Student: The target is the co-chaperone DjlA N-terminal domain-containing protein from the Rhizobium/Agrobacterium group.

Target sequence: MLAMFKSLVGDKAKKFSGKTDFLEAVCAASALVATADGELDDKELLAAVAAVKSNAALSGAFDARAIETTMDKMCSRAVGRVGKAGLFKEIEDIKADHDMSETVLLVALDVADSGGISDDEKAVLAKIASTVELDLAKYL

Starting nanobody, numbered sequentially along the chain: QLQLVESGGGLVQAGGSMRLSCAASRNILSYEMGWHRQAPGKQRELVAKILLIVTDYADSVKGRFTISRDNTKNTVYLQMNSLKVEDTAVYYCAAEDTYDGRDYWGQGTQVTVSS

Backbone model:
Amino acid sequence: MLAMFKSLVGDKAKKFSGKTDFLEAVCAASALVATADGELDDKELLAAVAAVKSNAALSGAFDARAIETTMDKMCSRAVGRVGKAGLFKEIEDIKADHDMSETVLLVALDVADSGGISDDEKAVLAKIASTVELDLAKYL
Amino acid sequence: QLQLVESGGGLVQAGGSMRLSCAASRNILSYEMGWHRQAPGKQRELVAKILLIVTDYADSVKGRFTISRDNTKNTVYLQMNSLKVEDTAVYYCAAEDTYDGRDYWGQGTQVTVSS
Repeated sequence: MLAMFKSLVGDKAKKFSGKTDFLEAVCAASALVATADGELDDKELLAAVAAVKSNAALSGAFDARAIETTMDKMCSRAVGRVGKAGLFKEIEDIKADHDMSETVLLVALDVADSGGISDDEKAVLAKIASTVELDLAKYL
Repeated sequence: QLQLVESGGGLVQAGGSMRLSCAASRNILSYEMGWHRQAPGKQRELVAKILLIVTDYADSVKGRFTISRDNTKNTVYLQMNSLKVEDTAVYYCAAEDTYDGRDYWGQGTQVTVSS
């Protein structure tokens, strides 16, 4: 069972390796959750980066510098309304791939789950799930 | 539109320290901020850059210079320690909009390191 799970994670990491669009979508979703209440400080940014890194397929597919740099960029874009629309577009761009879409939603949930999921975060998560055509209730 | 004003330059002895500031006319959260320098007769070169928390430095200044930002003051700093004569240059603050890639530049501040 554990060896089979490790093999499945390794298969996803291989599939995702080099997929910059996917990393951008994950980080875009994480940034939208991290800025759901309209603010962002360094502590919230670092916590979001840690949540992305905790996903084994992502940390297996991308090095830490790429994750950190992409998160920095997406969080910088998320502080404005026009930037938020662009982040949803990054997420939408990968919706045809179910594994990518599911991972985007799961990581966004991990980012939101630190300290409980607020109403603002729940609204953002619902919009992310809708953007990738998944049922948020199945993942709560 | 975005205006950048550098300050803090001047004359300092080799081995000394100096702190440059760059005041922005608006919120800088959506900009990659940086310092460039141009010594006499040389091309302008990147010294350091910062987005929110990720920094990058030219090899020649690593361990001696530290870039930081204070978002509540819309200000970016360059702390320069262990200064060398070859650090003598005009230092420019720069900003790149992370959304559209547009660049903004300050007027520059002179740093002179005497032996």

All structures and binding effects here are computed predictions, not measurements.

In the binder, S30 in CDR1 grazes target S76, and D56 in CDR2 grazes target R65. Is the interaction likely to be reinforced by S30G+D56E?

Tutor: No, it is likely undermined, so the starting design remains the incumbent, our best so far. The variant has no reliable bound structure. Glycine may loosen CDR1, or the longer glutamate may fit poorly, but their effects can't be separated.

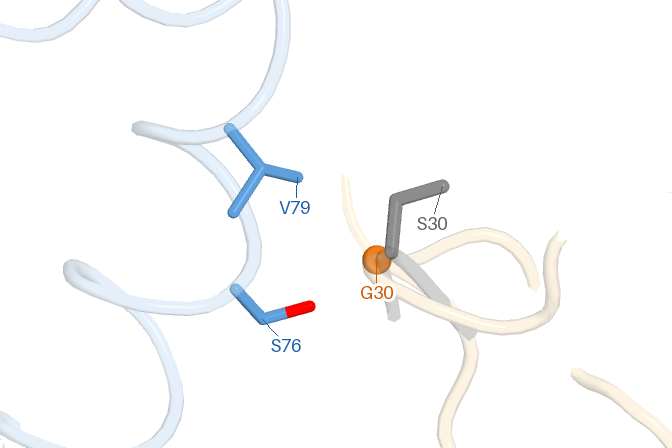
S30G overlaid on the earlier design's pose near target S76 and V79, with the old side chain gray, the new residue orange and target residues blue. The close-ups each come from a single predicted structure, whose polar contacts are dashed; the text goes by what most predictions agree on, which may be fewer bonds.

Student: Binder L52 sits against target L45, D72, C75 and S76, and binder I53 against target L45 and L46. Both CDR2 residues hydrogen-bond to D72 through their backbones. Would L52F+I53L disrupt binding?

Tutor: Yes, predicted binding is severely disrupted, and no convincing complex emerges. Both substitutions stay hydrophobic, which suggests that shape matters here, though either could be responsible.

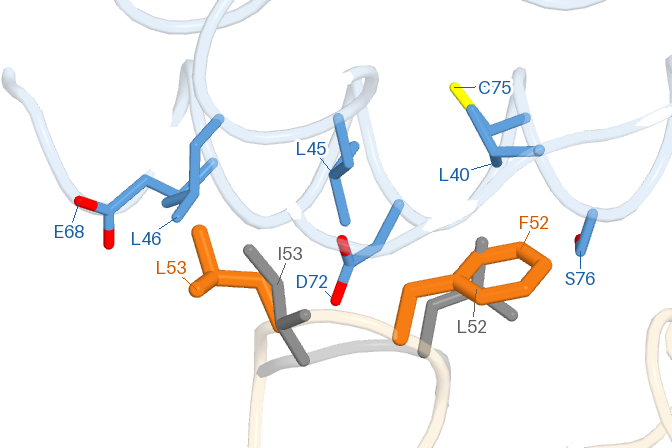
L52F+I53L with target L45, L46, D72, C75 and S76.

Student: Binder S30 only brushes target S76, and D100 in CDR3 has no lasting contact. Is S30G+D100E tolerated without loss of affinity?

Tutor: No, predicted affinity drops. G30 skims target S76 and V79, and E100 still has no steady partner, but binder L29 loses its backbone hydrogen bond to S76. A flexible glycine next door may unsettle that bond.

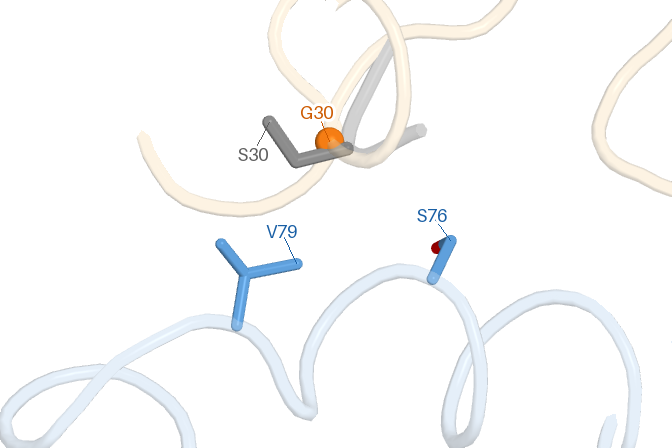
S30G beside target S76 and V79.

Student: Binder L51, in CDR2, rests on target D72 and S76, and binder I53 on target L45 and L46. How does L51Y+I53L alter the interaction?

Tutor: The modelled interaction is greatly diminished, with no dependable placement on the target. Tyrosine may be too bulky, but I53L appears in both large losses so far, so its altered branching is also suspect.

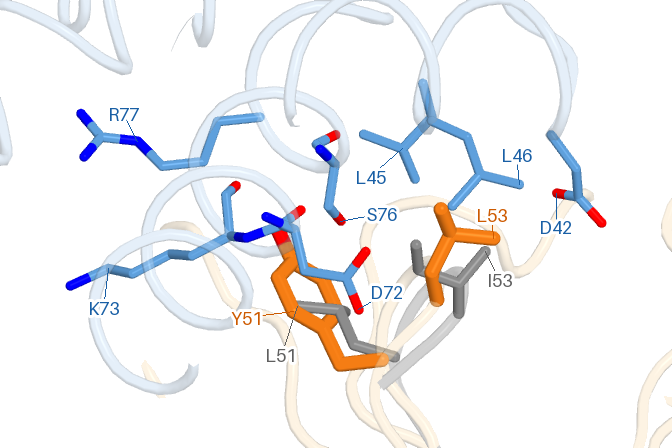
L51Y+I53L overlaid on the earlier design's pose, with target L45, L46, D72, K73 and S76.

Student: Binder T55 in CDR2 just reaches target R65, while D103 in CDR3 makes no steady contact. Would T55I+D103T be a stronger or a weaker candidate?

Tutor: Stronger, by prediction, and it becomes the incumbent. I55 still only grazes R65, and T103 has no steady partner. The gains lie elsewhere: binder D56 forms a salt bridge with R65, while binder T98 and Y99 settle against target S76 and G83, respectively. One or both substitutions may shift how the loops sit.

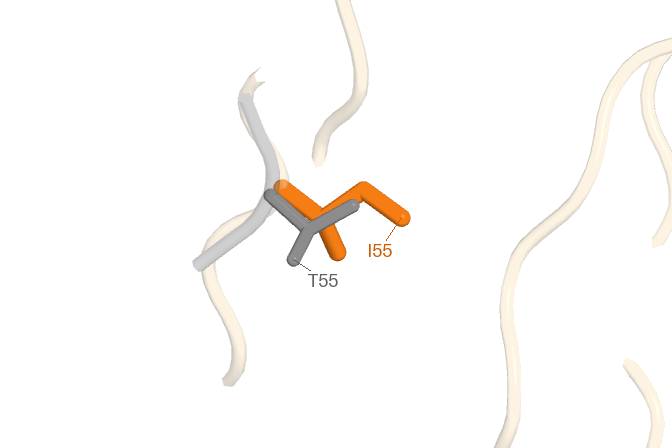
T55I, with no target residue close enough to draw.

Student: Binder I53 touches target L45 and L46 and bonds to target D72 through its backbone. Does the nanobody bind better with I53H?

Tutor: No, predicted binding is about the same, so I53 stays. Histidine keeps those contacts and adds target D42, while binder L51 loses its packing against target S76. The position seems able to accept a more polar side chain that still covers the leucines.

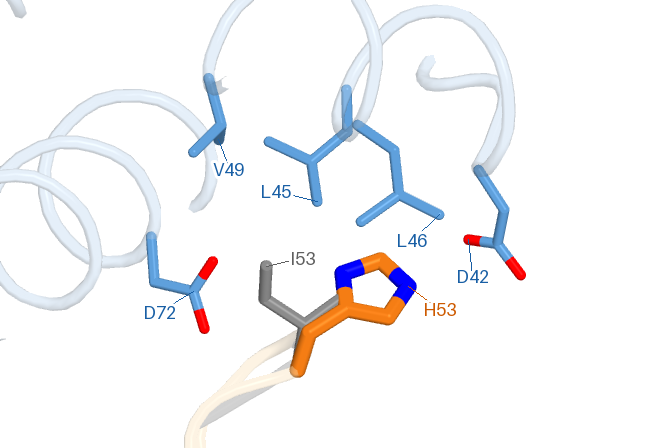
I53H among target D42, L45, L46, V49 and D72.

Student: Binder L52 nestles among target L45, D72, C75 and S76. Is the interaction likely to be reinforced by L52D?

Tutor: No, it is likely undermined badly, and the binding position becomes uncertain. Aspartate probably sacrifices hydrophobic packing while putting a negative charge beside target D72.

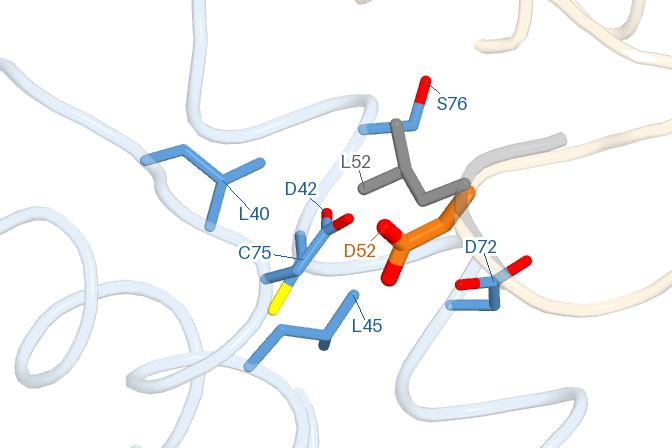
L52D overlaid on the earlier design's pose, near target D42, L45, D72, C75 and S76.

Student: In the incumbent, L51 lies along target D72, K73 and S76. Would L51F disrupt binding?

Tutor: Yes, modelled binding is heavily disrupted, leaving no trustworthy pose. A rigid ring may not fit against this helix, which would also agree with the earlier tyrosine variant.

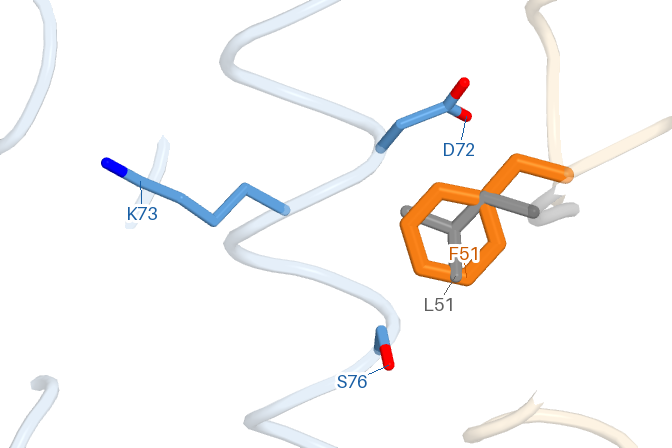
L51F with target D72, K73 and S76.

Student: Binder I53 covers target L45 and L46, with its backbone bonded to target D72. Is I53P tolerated without loss of affinity?

Tutor: No, expected affinity falls sharply, and no clear binding arrangement remains. Proline lacks the amide hydrogen that isoleucine and histidine can both offer D72, and it may also distort the loop.

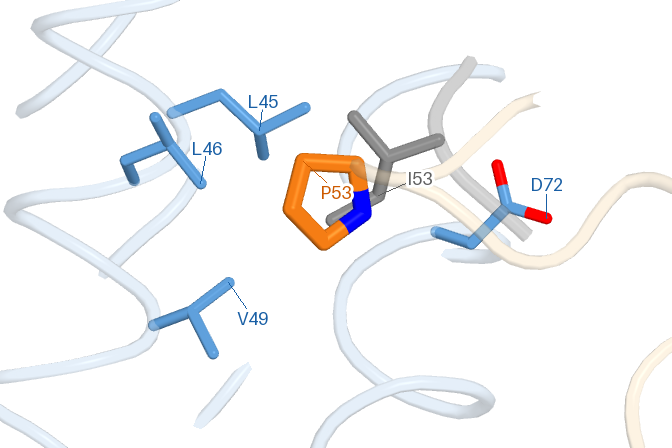
I53P with target L45, L46, V49 and D72.

Student: Binder V54 in CDR2 touches target E68 and D72, with a backbone bond to D72. Binder T98 in CDR3 touches and hydrogen-bonds to target S76. What does V54W+T98R do to the interaction?

Tutor: The predicted interaction is much diminished, and the new contacts can't be assigned reliably. Both replacements are far larger, so crowding at either site is plausible.

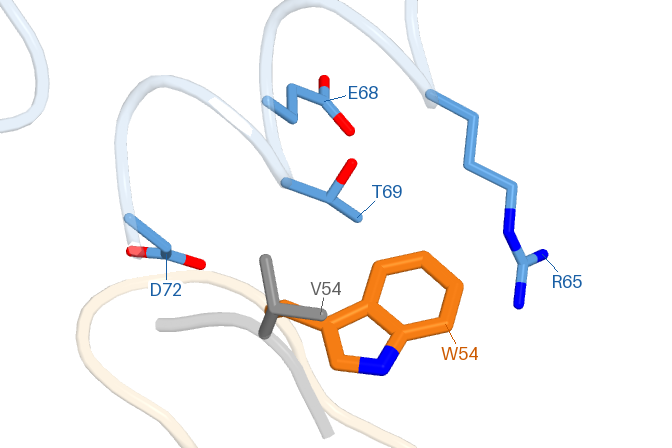
V54W near target R65, E68, T69 and D72.

Student: Binder S30 lightly touches target S76, and binder D100 has no steady partner. Would S30G+D100T make a stronger or a weaker candidate?

Tutor: Weaker, the prediction suggests. G30 still brushes S76 and T100 gains no partner. The binder loses L29's backbone bond and T98's packing to target S76, plus Y99's contact with target G83. Every S30G variant so far fares worse, which casts suspicion on glycine, although it never appears alone.

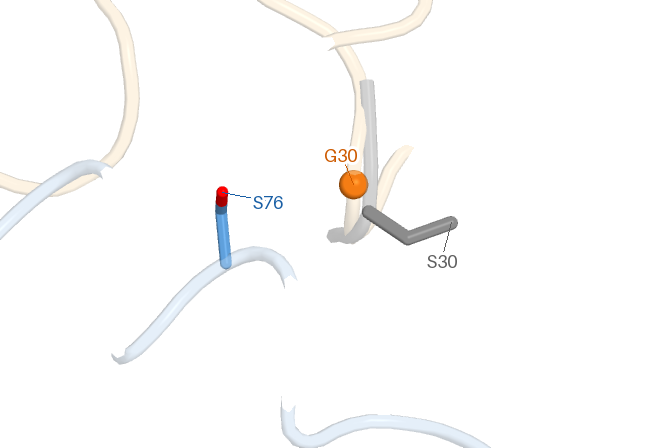
S30G beside target S76.

Student: Binder D97, in CDR3, makes no persistent contact with the target. Is binding better with D97E?

Tutor: Yes, computed binding is better, and D97E joins T55I+D103T in the incumbent. E97 has no persistent contact either, and binder V54 loses its packing against target E68. The contacts don't explain this gain.

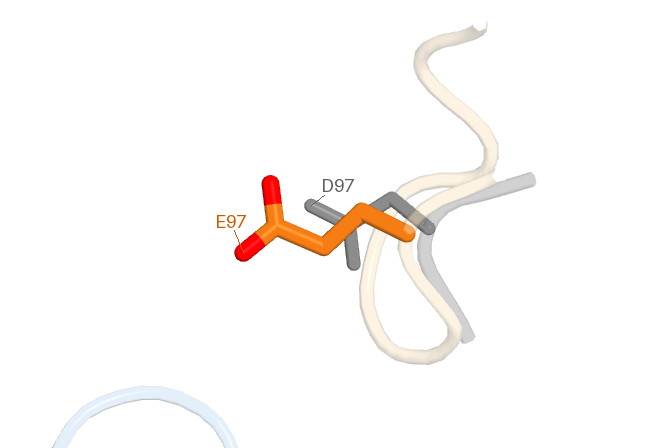
D97E, with no target residue near enough to show.

Student: Binder V54 now rests on target D72 and keeps its backbone bond there. Is V54I likely to reinforce the interaction?

Tutor: No, it is likely left as is, and V54 stays. Isoleucine retains the D72 contacts and reaches target E68. There seems to be room for an extra methyl group, but little reward.

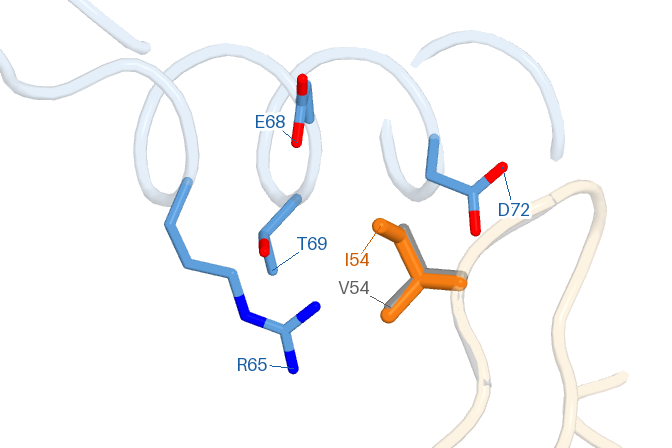
V54I near target R65, E68, T69 and D72.

Student: Binder Y99, in CDR3, leans on target V82 and G83. Would Y99N disrupt binding?

Tutor: No, it enhances predicted binding and is carried into the incumbent. Asparagine trades those contacts for target R77, lying against it and hydrogen-bonding to both its side chain and its backbone. These directed polar bonds may suit the spot better than aromatic packing.

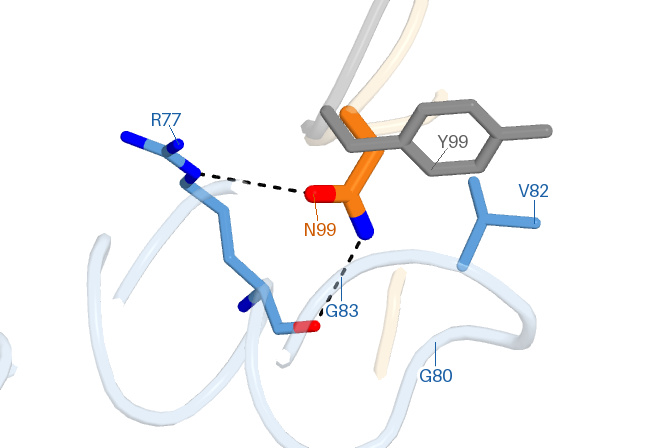
Y99N with target R77, G80, V82 and G83.

Student: Binder L51 still contacts target D72, K73 and S76. Is L51R tolerated without loss of affinity?

Tutor: Yes, with predicted affinity about unchanged, so the incumbent keeps L51. Arginine preserves the packing and adds a salt bridge to D72. Binder T98 gains contact with target R77, but binder N99 loses its bond to that side chain, perhaps offsetting the gains. Arginine's flexible stem may stand in for leucine where a ring cannot.

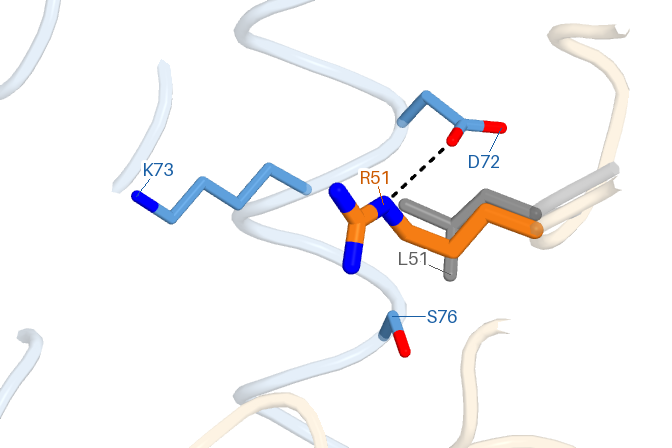
L51R beside target D72, K73 and S76.

Student: Binder Y31 in CDR1 skims target S76, while binder L51 covers target D72, K73 and S76. How does Y31R+L51G alter the interaction?

Tutor: The computed interaction is sharply diminished. R31 still skims S76, and G51 hardly reaches D72. Binder S30 gains a backbone bond to S76 and binder I53 gains packing against D72, without rescuing it. Losing leucine's side chain is a plausible cause, though Y31R may contribute.

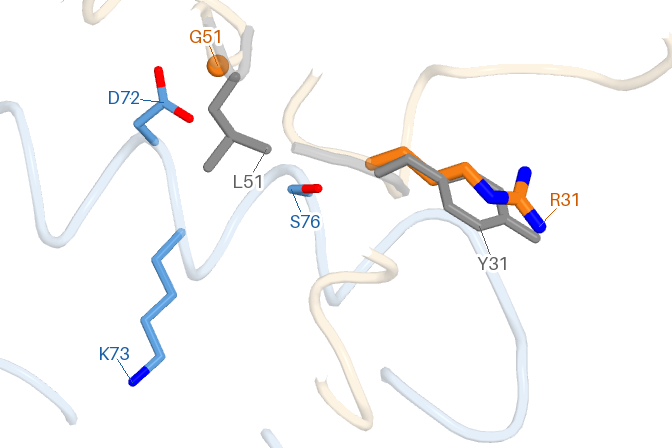
Y31R+L51G with target D72, K73 and S76.

Student: Binder L29, in CDR1, hydrogen-bonds to target S76 through its backbone. Would L29R be a stronger or a weaker candidate?

Tutor: Neither; it is modelled as roughly equivalent, and L29 stays. Arginine keeps that bond and adds a salt bridge to target E39, a bond to the backbone of target C75 and packing against target V79. Binder S30, I53 and V54 also gain contacts with target V79, D42 and T69, respectively. The cost of immobilizing arginine and stripping away its water may cancel the benefit.

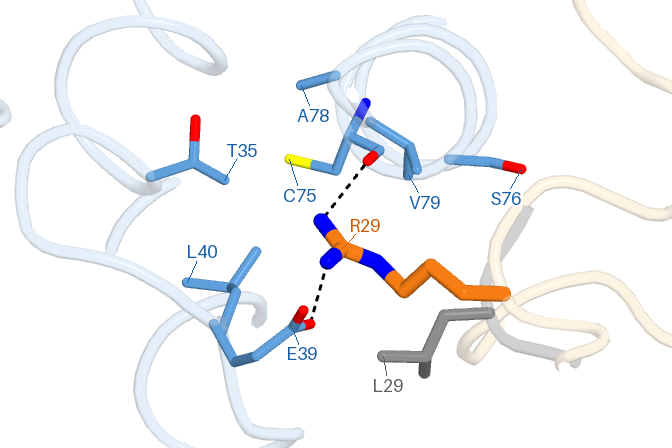
L29R with target E39, C75, S76 and V79.

Student: Binder Y31 grazes target S76. In this incumbent, V54 touches target E68 and D72, with its backbone bonded to D72. Does the nanobody bind better with Y31S+V54K?

Tutor: No, predicted binding is far worse. S31 still grazes S76. K54 keeps the backbone bond but moves its packing to target T69, forming no salt bridge with either acidic residue. A compact, branched side chain may fit better, or the lost tyrosine may have supported the binder's loops.

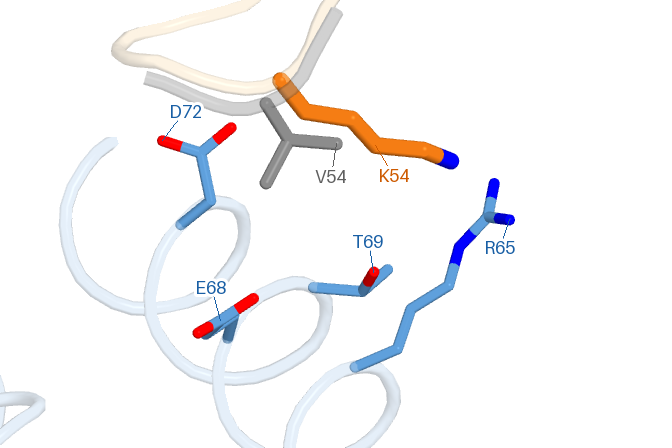
V54K near target R65, E68, T69 and D72.

Student: Which design is best overall?

Tutor: The incumbent carrying T55I+D97E+Y99N+D103T, which is predicted to bind far better than the starting design, with a confidently modelled interface.

Final sequence: QLQLVESGGGLVQAGGSMRLSCAASRNILSYEMGWHRQAPGKQRELVAKILLIVIDYADSVKGRFTISRDNTKNTVYLQMNSLKVEDTAVYYCAAEETNDGRTYWGQGTQVTVSS

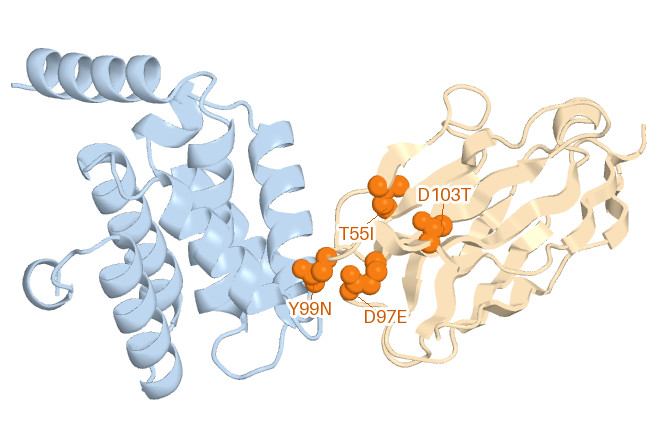
The whole final complex, with the target pale blue, the binder pale orange and side chains that differ from the start as orange spheres.

Student: What does this target want from a binder?

Tutor: The predictions favor a CDR2 whose backbone at positions 52 to 54 hydrogen-bonds to target D72. Around that anchor, they favor binder L52 against target L45, C75 and S76, and leucine or arginine at binder position 51 along target D72, K73 and S76. Binder position 53 accepts isoleucine or histidine over target L45 and L46, and position 54 accepts valine or isoleucine.

Polar contacts complete the favored interface: binder D56 with target R65, binder T98 and the L29 backbone with target S76, and binder N99 with target R77. The predictions also favor D97E and the pair T55I+D103T, although these residues make little or no direct contact. Conversely, added contacts don't guarantee a gain.

In the binder, the predictions argue most clearly against phenylalanine at 51, aspartate at 52 and proline at 53. Judging only from paired substitutions, they also discourage glycine at 30 or 51, tyrosine at 51, phenylalanine at 52, leucine at 53, tryptophan or lysine at 54, arginine at 98 and replacing Y31.